# Fitting a helical minibinder to Vibrio trigger factor

The target was cell division trigger factor from Vibrio, or possibly one domain of it: MSSYITSFTRDMVDNFSFSDHILKEFDSRDYEFIRSDILNVDLDLVVGTDHPDYEGKTWGELIPIEGDKYHTLKRGERALKQLQENPDYYLEDKNNSDWKFHLVNGEFYICSTNHRVVTAKAFFEANHLPPIIKNAQVSFYRRKIDSDSIANSLRDEQDTNSSITSYLKTTEFKVILALCVLAYFFF

The starting binder had 94 residues in four helices: SSSAPSPRSRALAAIFLRRLERMDEGIFRRHRREAGGDEALIQFINALRRSRNKLVRALRRGVSLDELDDDIERFYFLAEYVKRALEERRRAAQ

This is the structural model for those sequences.
């Protein structure tokens, strides 16, 4: 039997260091898909969501609170029940179809499923666990080209071509990839 | 080109340092045990440990990510190699 903290109070959530951080919008109209890959995702690198009901909200507003009749997170009560019944689900490395993120300019955005990702981040924080989703499906994007920027984009396309290795050209992306692989060693 | 790191770069460095610090001696001992008698893999695990330690020392002193570009890349390739080798051992033991 697990002895994890699996429910959250308002006071607990308000004391999370990330509680007041806003989830930014990911608008797919601005970006084009390059490729996908399987990566471990550090939830401290997640800055937003593609869900229109949750962008603009803080993590603290979305985390489901035990005993509340109403949750901003649409499936908040279901998420708490599932966490309480099987907390080990969030620690396993077998469910990459359950975890999807967008990655653009070194920042992750939740693709699916928002209620599980929000609940996971709170669960990991409450239990002092590494905030890592193992084997998530990650879609890589770049900003769409308009006609005025085509010349600049052509000069840069040798460096921004659609392979993951082309992303190793910036120090920030090297750190992102290092964090993804480093997460392996915590398990 | 000269000046202090951006707020984004400082935030990323803080996250990286925090995760590297969590990758402690116990973690390296566990993975060396998992490597068994594979001396080459143990040497790569020890190289990864040294790379981690160098990064932790530099980041604690405030060395910028840009100055550590080569060290971060080396850490990444060592970590990736060790990860793949350990995964391969787990599959072979099944």
């Amino acid at each position: 039997m697990s002895s994890y903290i699996t429910s959250f109070t308002r006071d607990m959530v308000d004391n999370f260091s990330f509680s007041d951080h806003i989830l930014k919008e990911f608008d797919s109209r601005d970006y084009e898909f390059i490729r996908s890959d399987i990566l471990n995702v550090d939830l401290d690198l997640v800055v937003g969501t593609d869900h229109p009901d949750y962008e603009g909200k803080t993590w603290g507003e979305l985390i489901p609170i035990e005993g509340d009749k109403y949750h901003t997170l649409k499936r908040g009560e279901r998420a708490l029940k599932q966490l309480q019944e099987n907390p080990d689900y969030y620690l396993e490395d077998k469910n990459n179809s359950d975890w999807k993120f967008h990655l653009v300019n070194g920042e992750f955005y939740i693709c699916s499923t928002n209620h599980r990702v929000v609940t996971a981040k709170a669960f990991f924080e409450a239990n002092h666990l590494p905030p890592i989703i193992k084997n998530a499906q990650v879609s890589f994007y770049r900003r769409k080209i308009d006609s005025d920027s085509i010349a600049n984009s052509l000069r840069d396309e040798q460096d921004t071509n659609s392979s993951i290795t082309s992303y190793l050209k910036t120090t920030e992306f090297k750190v992102i990839l290092a964090l993804c692989v480093l997460a392996y060693f915590f398990f | 080109s000269s000046s202090a790191p951006s707020p984004r770069s400082r935030a990323l460095a803080a996250i990286f340092l925090r995760r590297l610090e969590r990758m402690d001696e116990g973690i390296f001992r566990r993975h060396r045990r998992e490597a068994g008698g594979d001396e080459a893999l143990i040497q790569f695990i020890n190289a990864l440990r040294r790379s981690r330690n160098k990064l932790v020392r530099a980041l604690r002193r405030g060395v910028s990510l840009d100055e550590l570009d080569d060290d971060i890349e080396r850490f990444y390739f060592l970590a990736e190699y060790v990860k793949r080798a350990l995964e391969e051992r787990r599959r072979a033991a099944q």

The starting site centred on a largely hydrophobic target helix running from T171 to F186, with the charged E172 and K174 near one end. Binder helices 1 and 4 lay along it, and helix 1 also reached target D42, D44 and L45. Nothing was measured at the bench: structures and effects on binding alike were computed. A script chose the mutations, and each candidate was built from and compared with the working design, the best one up to that point.

## The target helix and its neighbouring strands

The first candidate changed R to F at position 74 and F to L at position 77, two helix 4 sites without steady target contact. The pair was predicted to be strongly beneficial and became the working design. Binder F74 lay against target R35, D37 and F140, L77 also met F140, and helix 3 reached target N40. The gain probably came from extending the interface onto the target's strands, though neither mutation could be credited alone.

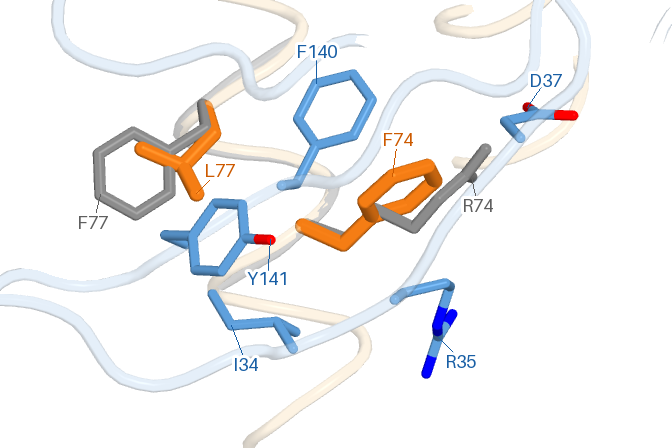
R to F at 74 and F to L at 77 near target R35, D37 and F140, the old binder overlaid on the new pose, with old side chains gray, new ones orange and target residues blue. Here and below, any dashes link polar atoms that lie close in one sampled model; the text follows the consensus of the predictions, so the two can differ.

Next came R to I at position 19, which had touched target L179 and L182, and I to T at position 72, which had touched K174 and V175. This was predicted to be strongly deleterious and was dropped. The binder could not be placed reliably, so no contacts were available to explain why.

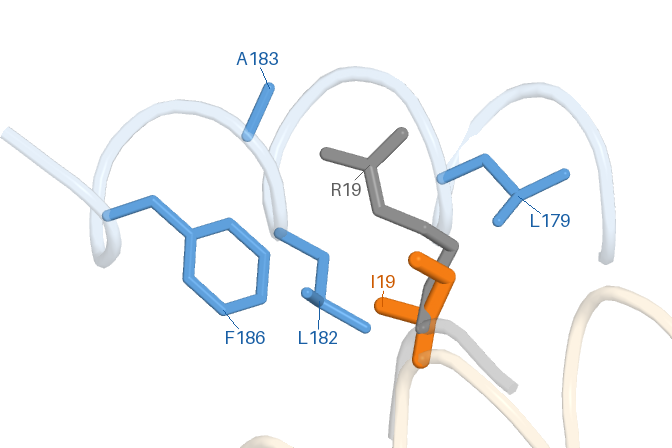
R to I at 19, overlaid on the earlier pose near target L179, L182 and F186.

Another candidate changed R to T at position 19, beside the same two leucines, and Y to F at position 81, which had rested on target L103, G106 and F108. Predicted to be beneficial, both were carried forward. Each kept its partners, with binder T19 adding target F187 and binder F81 adding target L45. Shedding a charge and a ring hydroxyl plausibly suited these nonpolar surfaces.

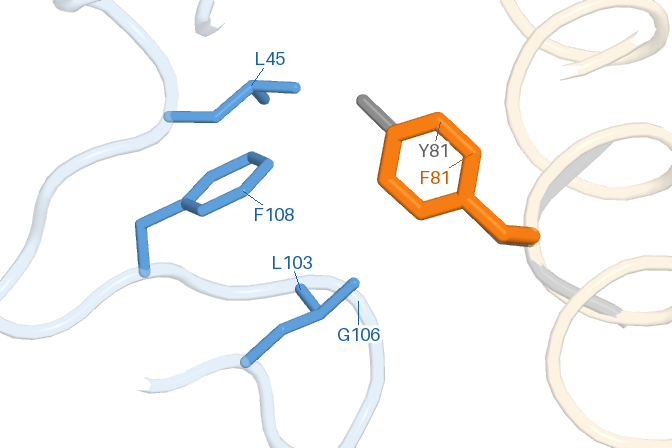
Y to F at 81 among target L45, L103, G106 and F108.

The mutations S to P at position 2, in the opening loop, and R to S at position 57, in helix 3, involved residues with no lasting target contact. They were predicted to be neutral and were not kept. The replacements also stayed clear of the target, which probably explained the indifference.

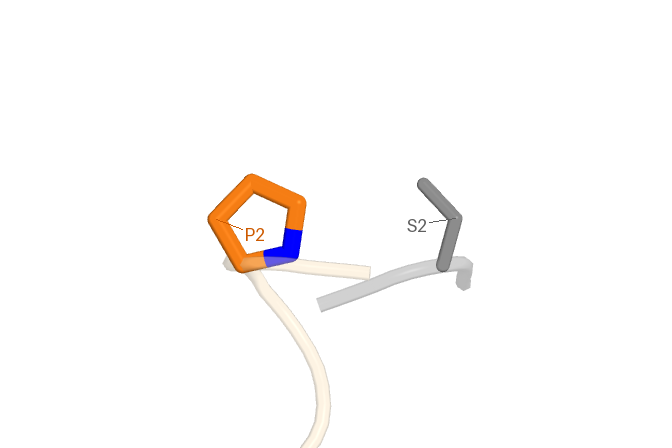
S to P at 2, the old binder overlaid on the new pose, with no target residue near enough to draw.

## Along binder helices 3 and 4

I to T at position 72 returned, now with R to H at position 84. The isoleucine had lain on target K174 and V175, and the arginine had hydrogen-bonded to the backbone of target N105. The candidate was predicted to be strongly deleterious and was discarded. The binder sat differently, and neither new residue held a contact. Two losses sharing T72 suggested that a small polar side chain was a poor substitute there, although it was never tested alone.

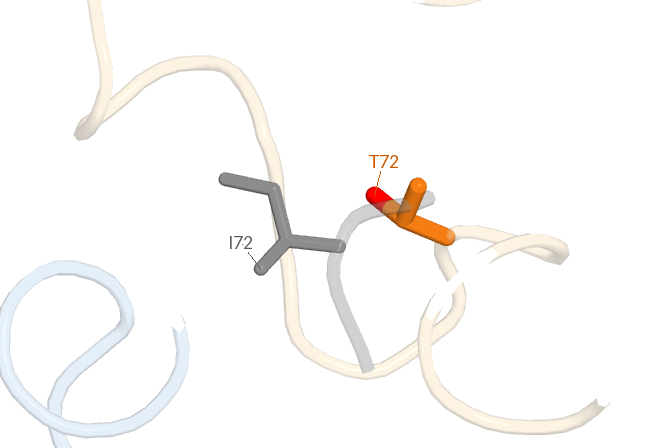
I to T at 72, the old binder overlaid on the new pose, with no target residue within drawing range.

L to Q at position 65 and L to N at position 78 replaced leucines touching target V175 and F140, respectively. The prediction was strongly deleterious, and the leucines stayed. Binder Q65 met target Y167 and hydrogen-bonded to T171, while N78 remained on target F140. Amides are costly to strip of water, and the new bond probably failed to repay the lost hydrophobic packing.

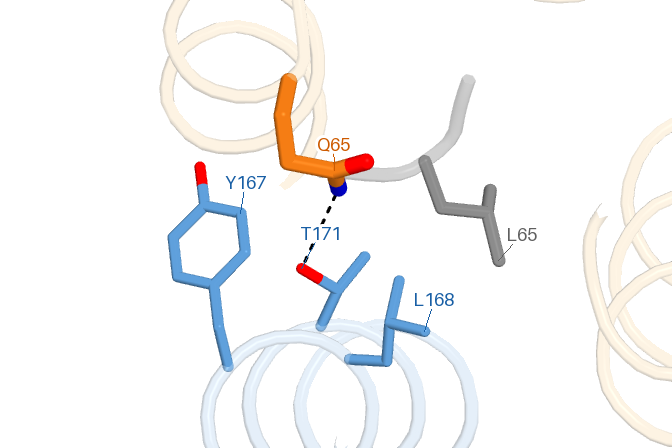
L to Q at 65 near target Y167, L168 and T171, the old binder overlaid on the new pose.

The next pair was F to N at position 44, whose ring had met target L39, L103 and F108, and L to I at position 86, beside target F185. It too was predicted to be strongly deleterious and was rejected. Binder I86 kept its partner, whereas N44 lost target L103 and F108 while gaining a hydrogen bond to the N40 backbone. Removing the ring from that hydrophobic patch seemed the likelier cause.

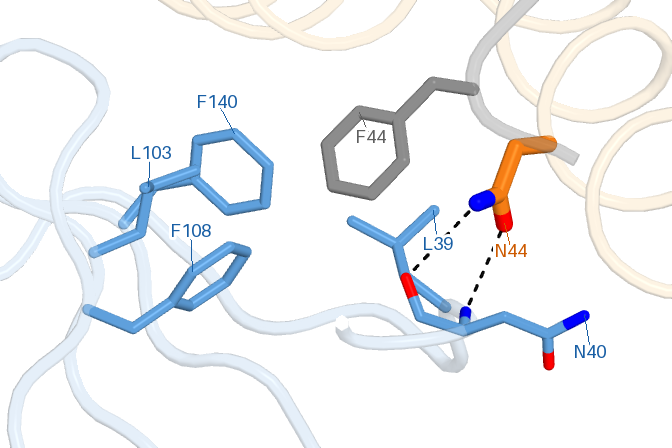
F to N at 44 beside target L39, N40, L103 and F108.

Three mutations came together: K to N at position 54, near the like-charged target R35; F to V at position 74, on R35 and F140; and F to I at position 81, on L45, L103, G106 and F108. The set was predicted to be deleterious and was not adopted. Binder V74 retained its partners, but I81 reached only target G106. That lost packing may have outweighed any relief of charge repulsion.

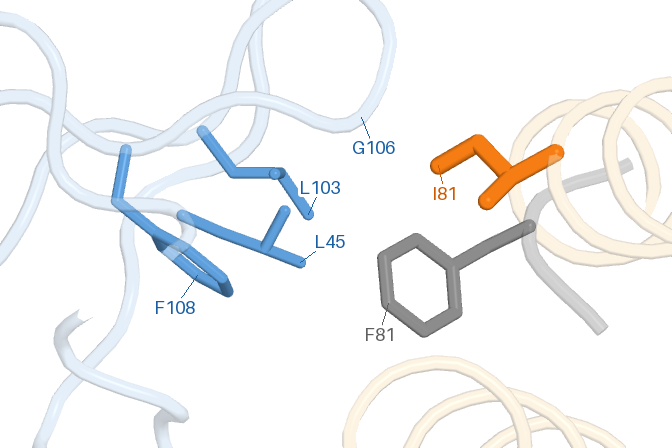
F to I at 81 with target L45, L103, G106 and F108.

L to H at position 20, which had only grazed target L182, accompanied F to Y at position 74, on target R35 and F140. The outcome was predicted to be neutral, leaving the working design unchanged. Binder H20 settled against L182, and Y74 hydrogen-bonded to target D37. Such a bond may gain little when both partners could otherwise bond to water.

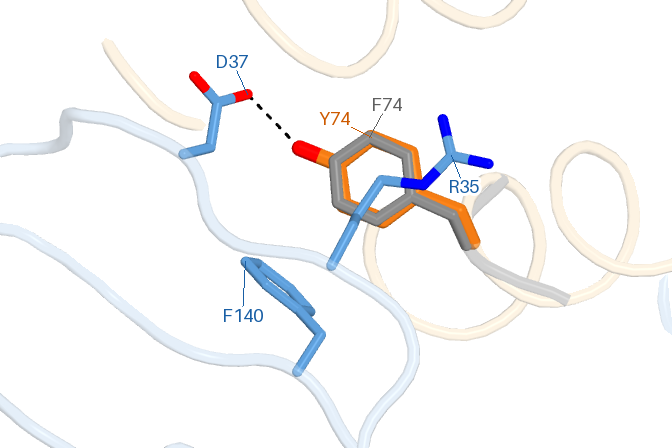
F to Y at 74 beside target R35, D37 and F140.

A further candidate changed L to F at position 77, on target F140, and E to L at position 87, on target F185. It was predicted to be strongly deleterious and was set aside. Binder L87 still touched F185, but F77 left F140 for target I34 and R142, and binder D70 and E73 lost their contact with I34. The larger ring may have crowded these neighbours.

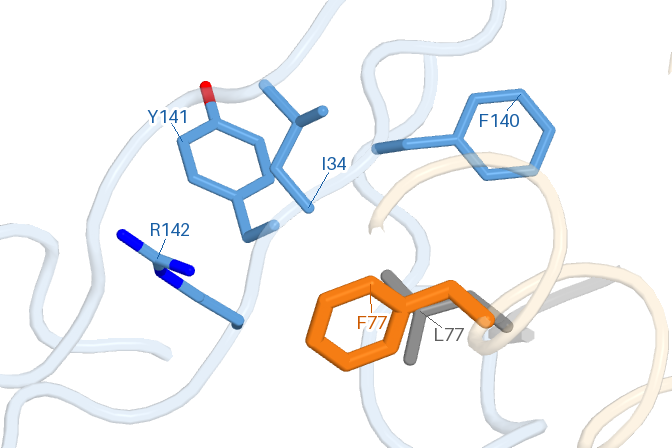
L to F at 77 near target I34, F140 and R142.

A to I at position 47, which had lightly brushed target D37 and L39, was paired with K to A at position 83, on target F185. Together they were predicted to be strongly deleterious, and neither was retained. Binder I47 pressed on L39, and A83 touched target F185 and F186. The salt bridge between binder D70 and target R142 disappeared, perhaps because added bulk at 47 shifted the fit against the strands.

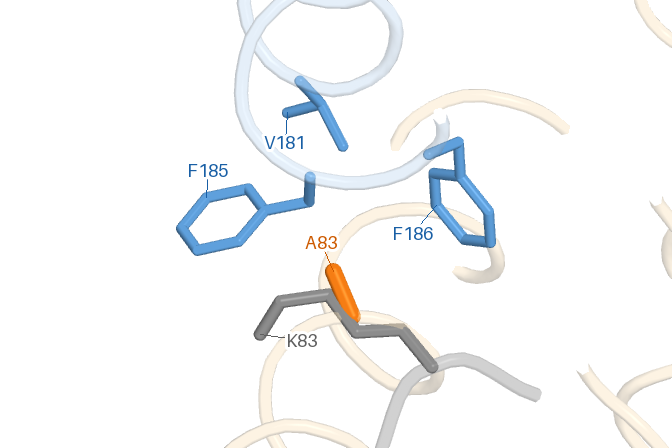
K to A at 83 beside target V181, F185 and F186.

## The charged patch around target R142, E172 and K174

D to L at position 70 and E to D at position 73 altered two acids lying against target I34. Both had formed salt bridges with target R142, and binder E73 had also paired with target K174. The change was predicted to be strongly deleterious and was abandoned. No dependable binding arrangement emerged. Removing one carboxylate and shortening the other's reach plausibly broke a network linking the target's strand and helix.

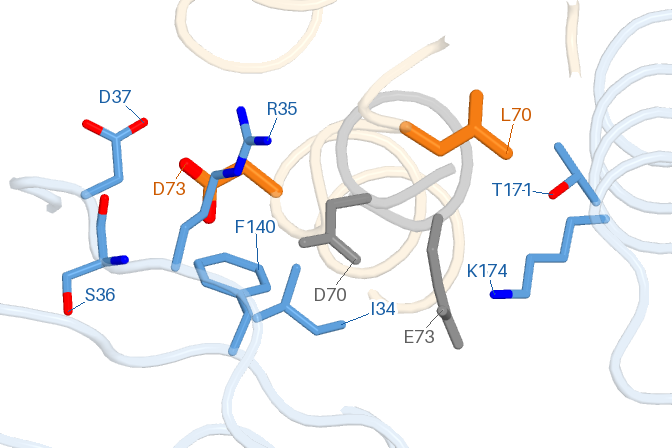
D to L at 70 and E to D at 73, overlaid on the earlier pose near target I34, R35, F140 and K174.

R to Y at position 8 replaced a salt-bridge partner of target E172, while E to I at position 87 altered a residue on target F185. Predicted to be neutral, the pair was not taken forward. Binder Y8 lay against E172, binder S9 hydrogen-bonded to it, and I87 stayed on F185. This tolerance of a hydrophobic residue at 87 pointed to F77 as the more probable cause of the earlier loss involving L87.

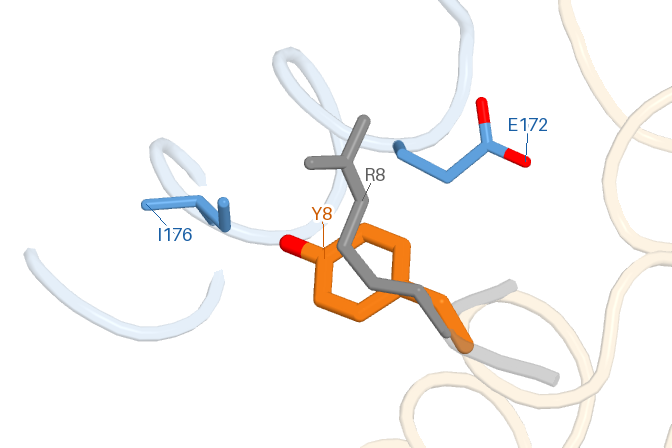
R to Y at 8 near target E172 and I176.

## The target's N40 loop and aromatic surfaces

One candidate combined S to P at position 3, Q to S at position 43 and A to Q at position 85. Only the old glutamine had steadily engaged the target, hydrogen-bonding to the side chain and backbone of N40. The combination was predicted to be beneficial and became the working design. Binder S43 kept the backbone bond and added target L39, Q85 just brushed target L45, and P3 stayed free. Binder E39 gained a bond through its backbone to target N40, and binder A40 reached target V41 and D42. The shorter serine may have let helix 3 settle against the loop, though its share was not isolated.

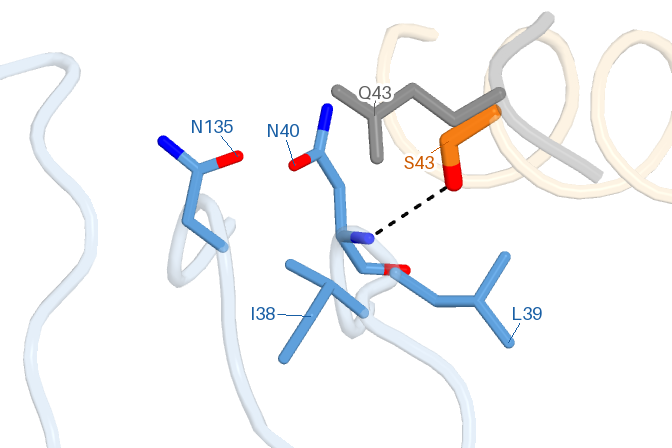
Q to S at 43 beside target I38, L39 and N40.

F to Y at position 74, on target R35, D37 and F140, was then combined with K to A at position 83, on target V181 and F185. The prediction was neutral, so the working design stood. Binder Y74 again bonded to D37 without evident profit, and A83 kept only F185. Since alanine seemed tolerable here, suspicion for its earlier failure fell on the accompanying I47.

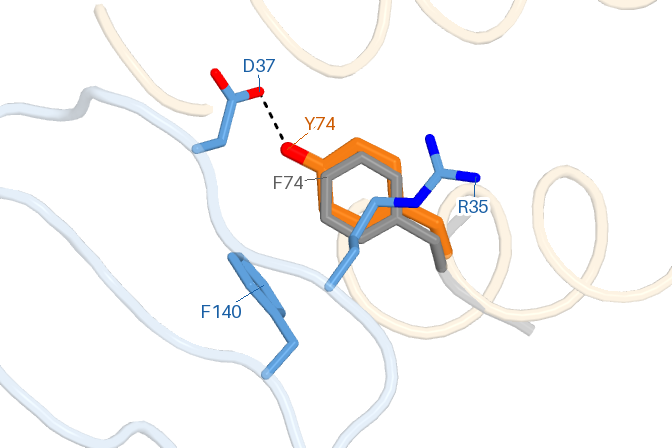
F to Y at 74 with target R35, D37 and F140.

T to F at position 19, which had touched target L179, L182 and F187, came with H to L at position 31, on target F186. These were predicted to be strongly deleterious and were dropped. Binder F19 exchanged F187 for F186, L31 moved to target F185, and binder R22 and M23 also lost F187. The fit around the target's terminal phenylalanines may have suffered, although F187 contacts had also been lost in a neutral candidate.

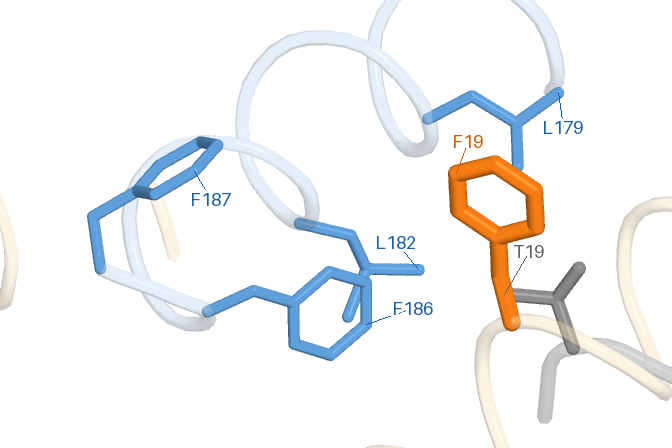
T to F at 19 among target L179, L182, F186 and F187.

R to Y at position 22, on target F187, was tried with K to G at position 54, near target R35. The candidate was predicted to be neutral and was not kept. Binder Y22 preserved the F187 contact, and G54 made none. Removing the like charge brought no evident gain or cost, suggesting that the earlier loss with N54 arose at position 74 or 81.

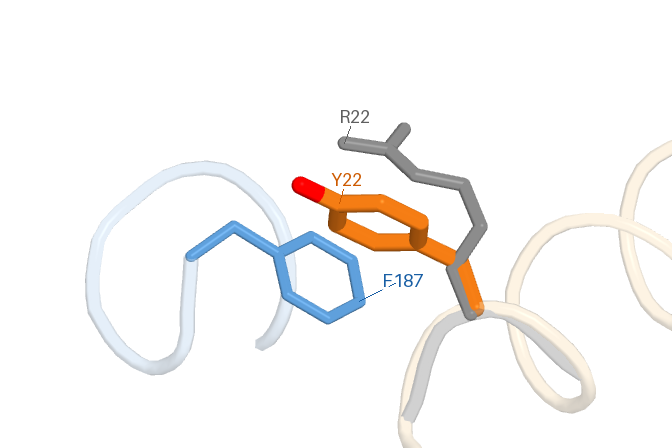
R to Y at 22 beside target F187.

Y to R at position 76, on target L177, A178 and V181, accompanied F to Y at position 81, on target L45, L103, G106 and F108. This was also predicted to be neutral and was not adopted. Binder R76 lost V181 and Y81 lost L45, but their other partners remained. Arginine's long stem probably replaced part of the ring's packing. Either aromatic residue seemed to serve at 81, hinting that T19 had mattered in the earlier joint gain.

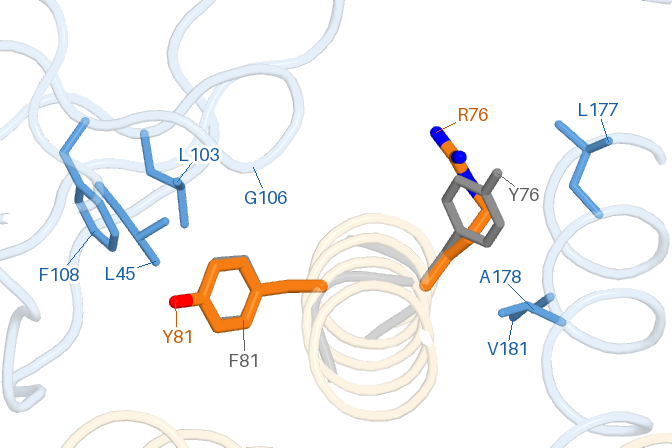
Y to R at 76 and F to Y at 81 with target L45, L103, F108, L177, A178 and V181.

## The interface as a whole

The best design was the candidate that introduced P3, S43 and Q85 while carrying T19, F74, L77 and F81. Relative to the start, these mutations together were predicted to be strongly beneficial, and the interface was modelled with confidence.

Its sequence was: SSPAPSPRSRALAAIFLRTLERMDEGIFRRHRREAGGDEALISFINALRRSRNKLVRALRRGVSLDELDDDIEFFYLLAEFVKRQLEERRRAAQ

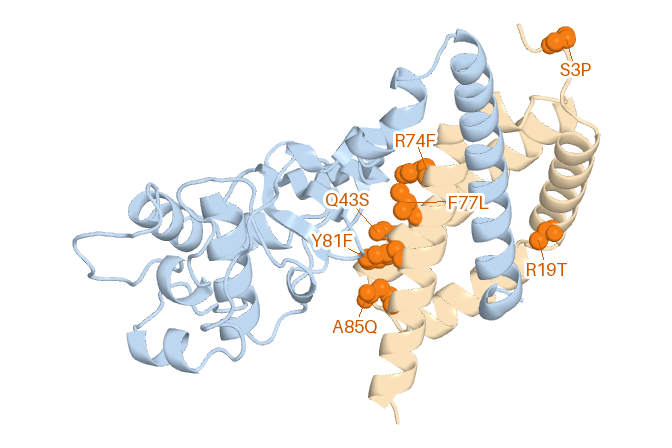
The whole final complex, with the target pale blue, the binder pale orange and side chains differing from the start as orange spheres.

The predictions favored a binder that held both the target's hydrophobic helix and the adjacent strands. On the helix, they favored nonpolar binder residues at 65 and 72 against target V175, and a compact threonine at 19 near target L179, L182 and F187. On the strands, they favored aromatic rings at 44 and 81 against target L103 and F108, with an aromatic at 74 and leucines at 77 and 78 around target F140. Between these surfaces, acidic binder D70 and E73 complemented the basic patch of target R142 and K174, while small residues at 43 and 47 appeared to suit target L39 and its adjoining loop.

Because mutations always came in groups, these preferences remained inferences. The changes to avoid, as far as the predictions went, were polar residues at binder positions 44, 65, 72 and 78, bulky hydrophobic replacements at 19, 47 and 77, and removal or shortening of the acids at 70 and 73. An added hydrogen bond appeared to be a poor trade for hydrophobic packing already in place.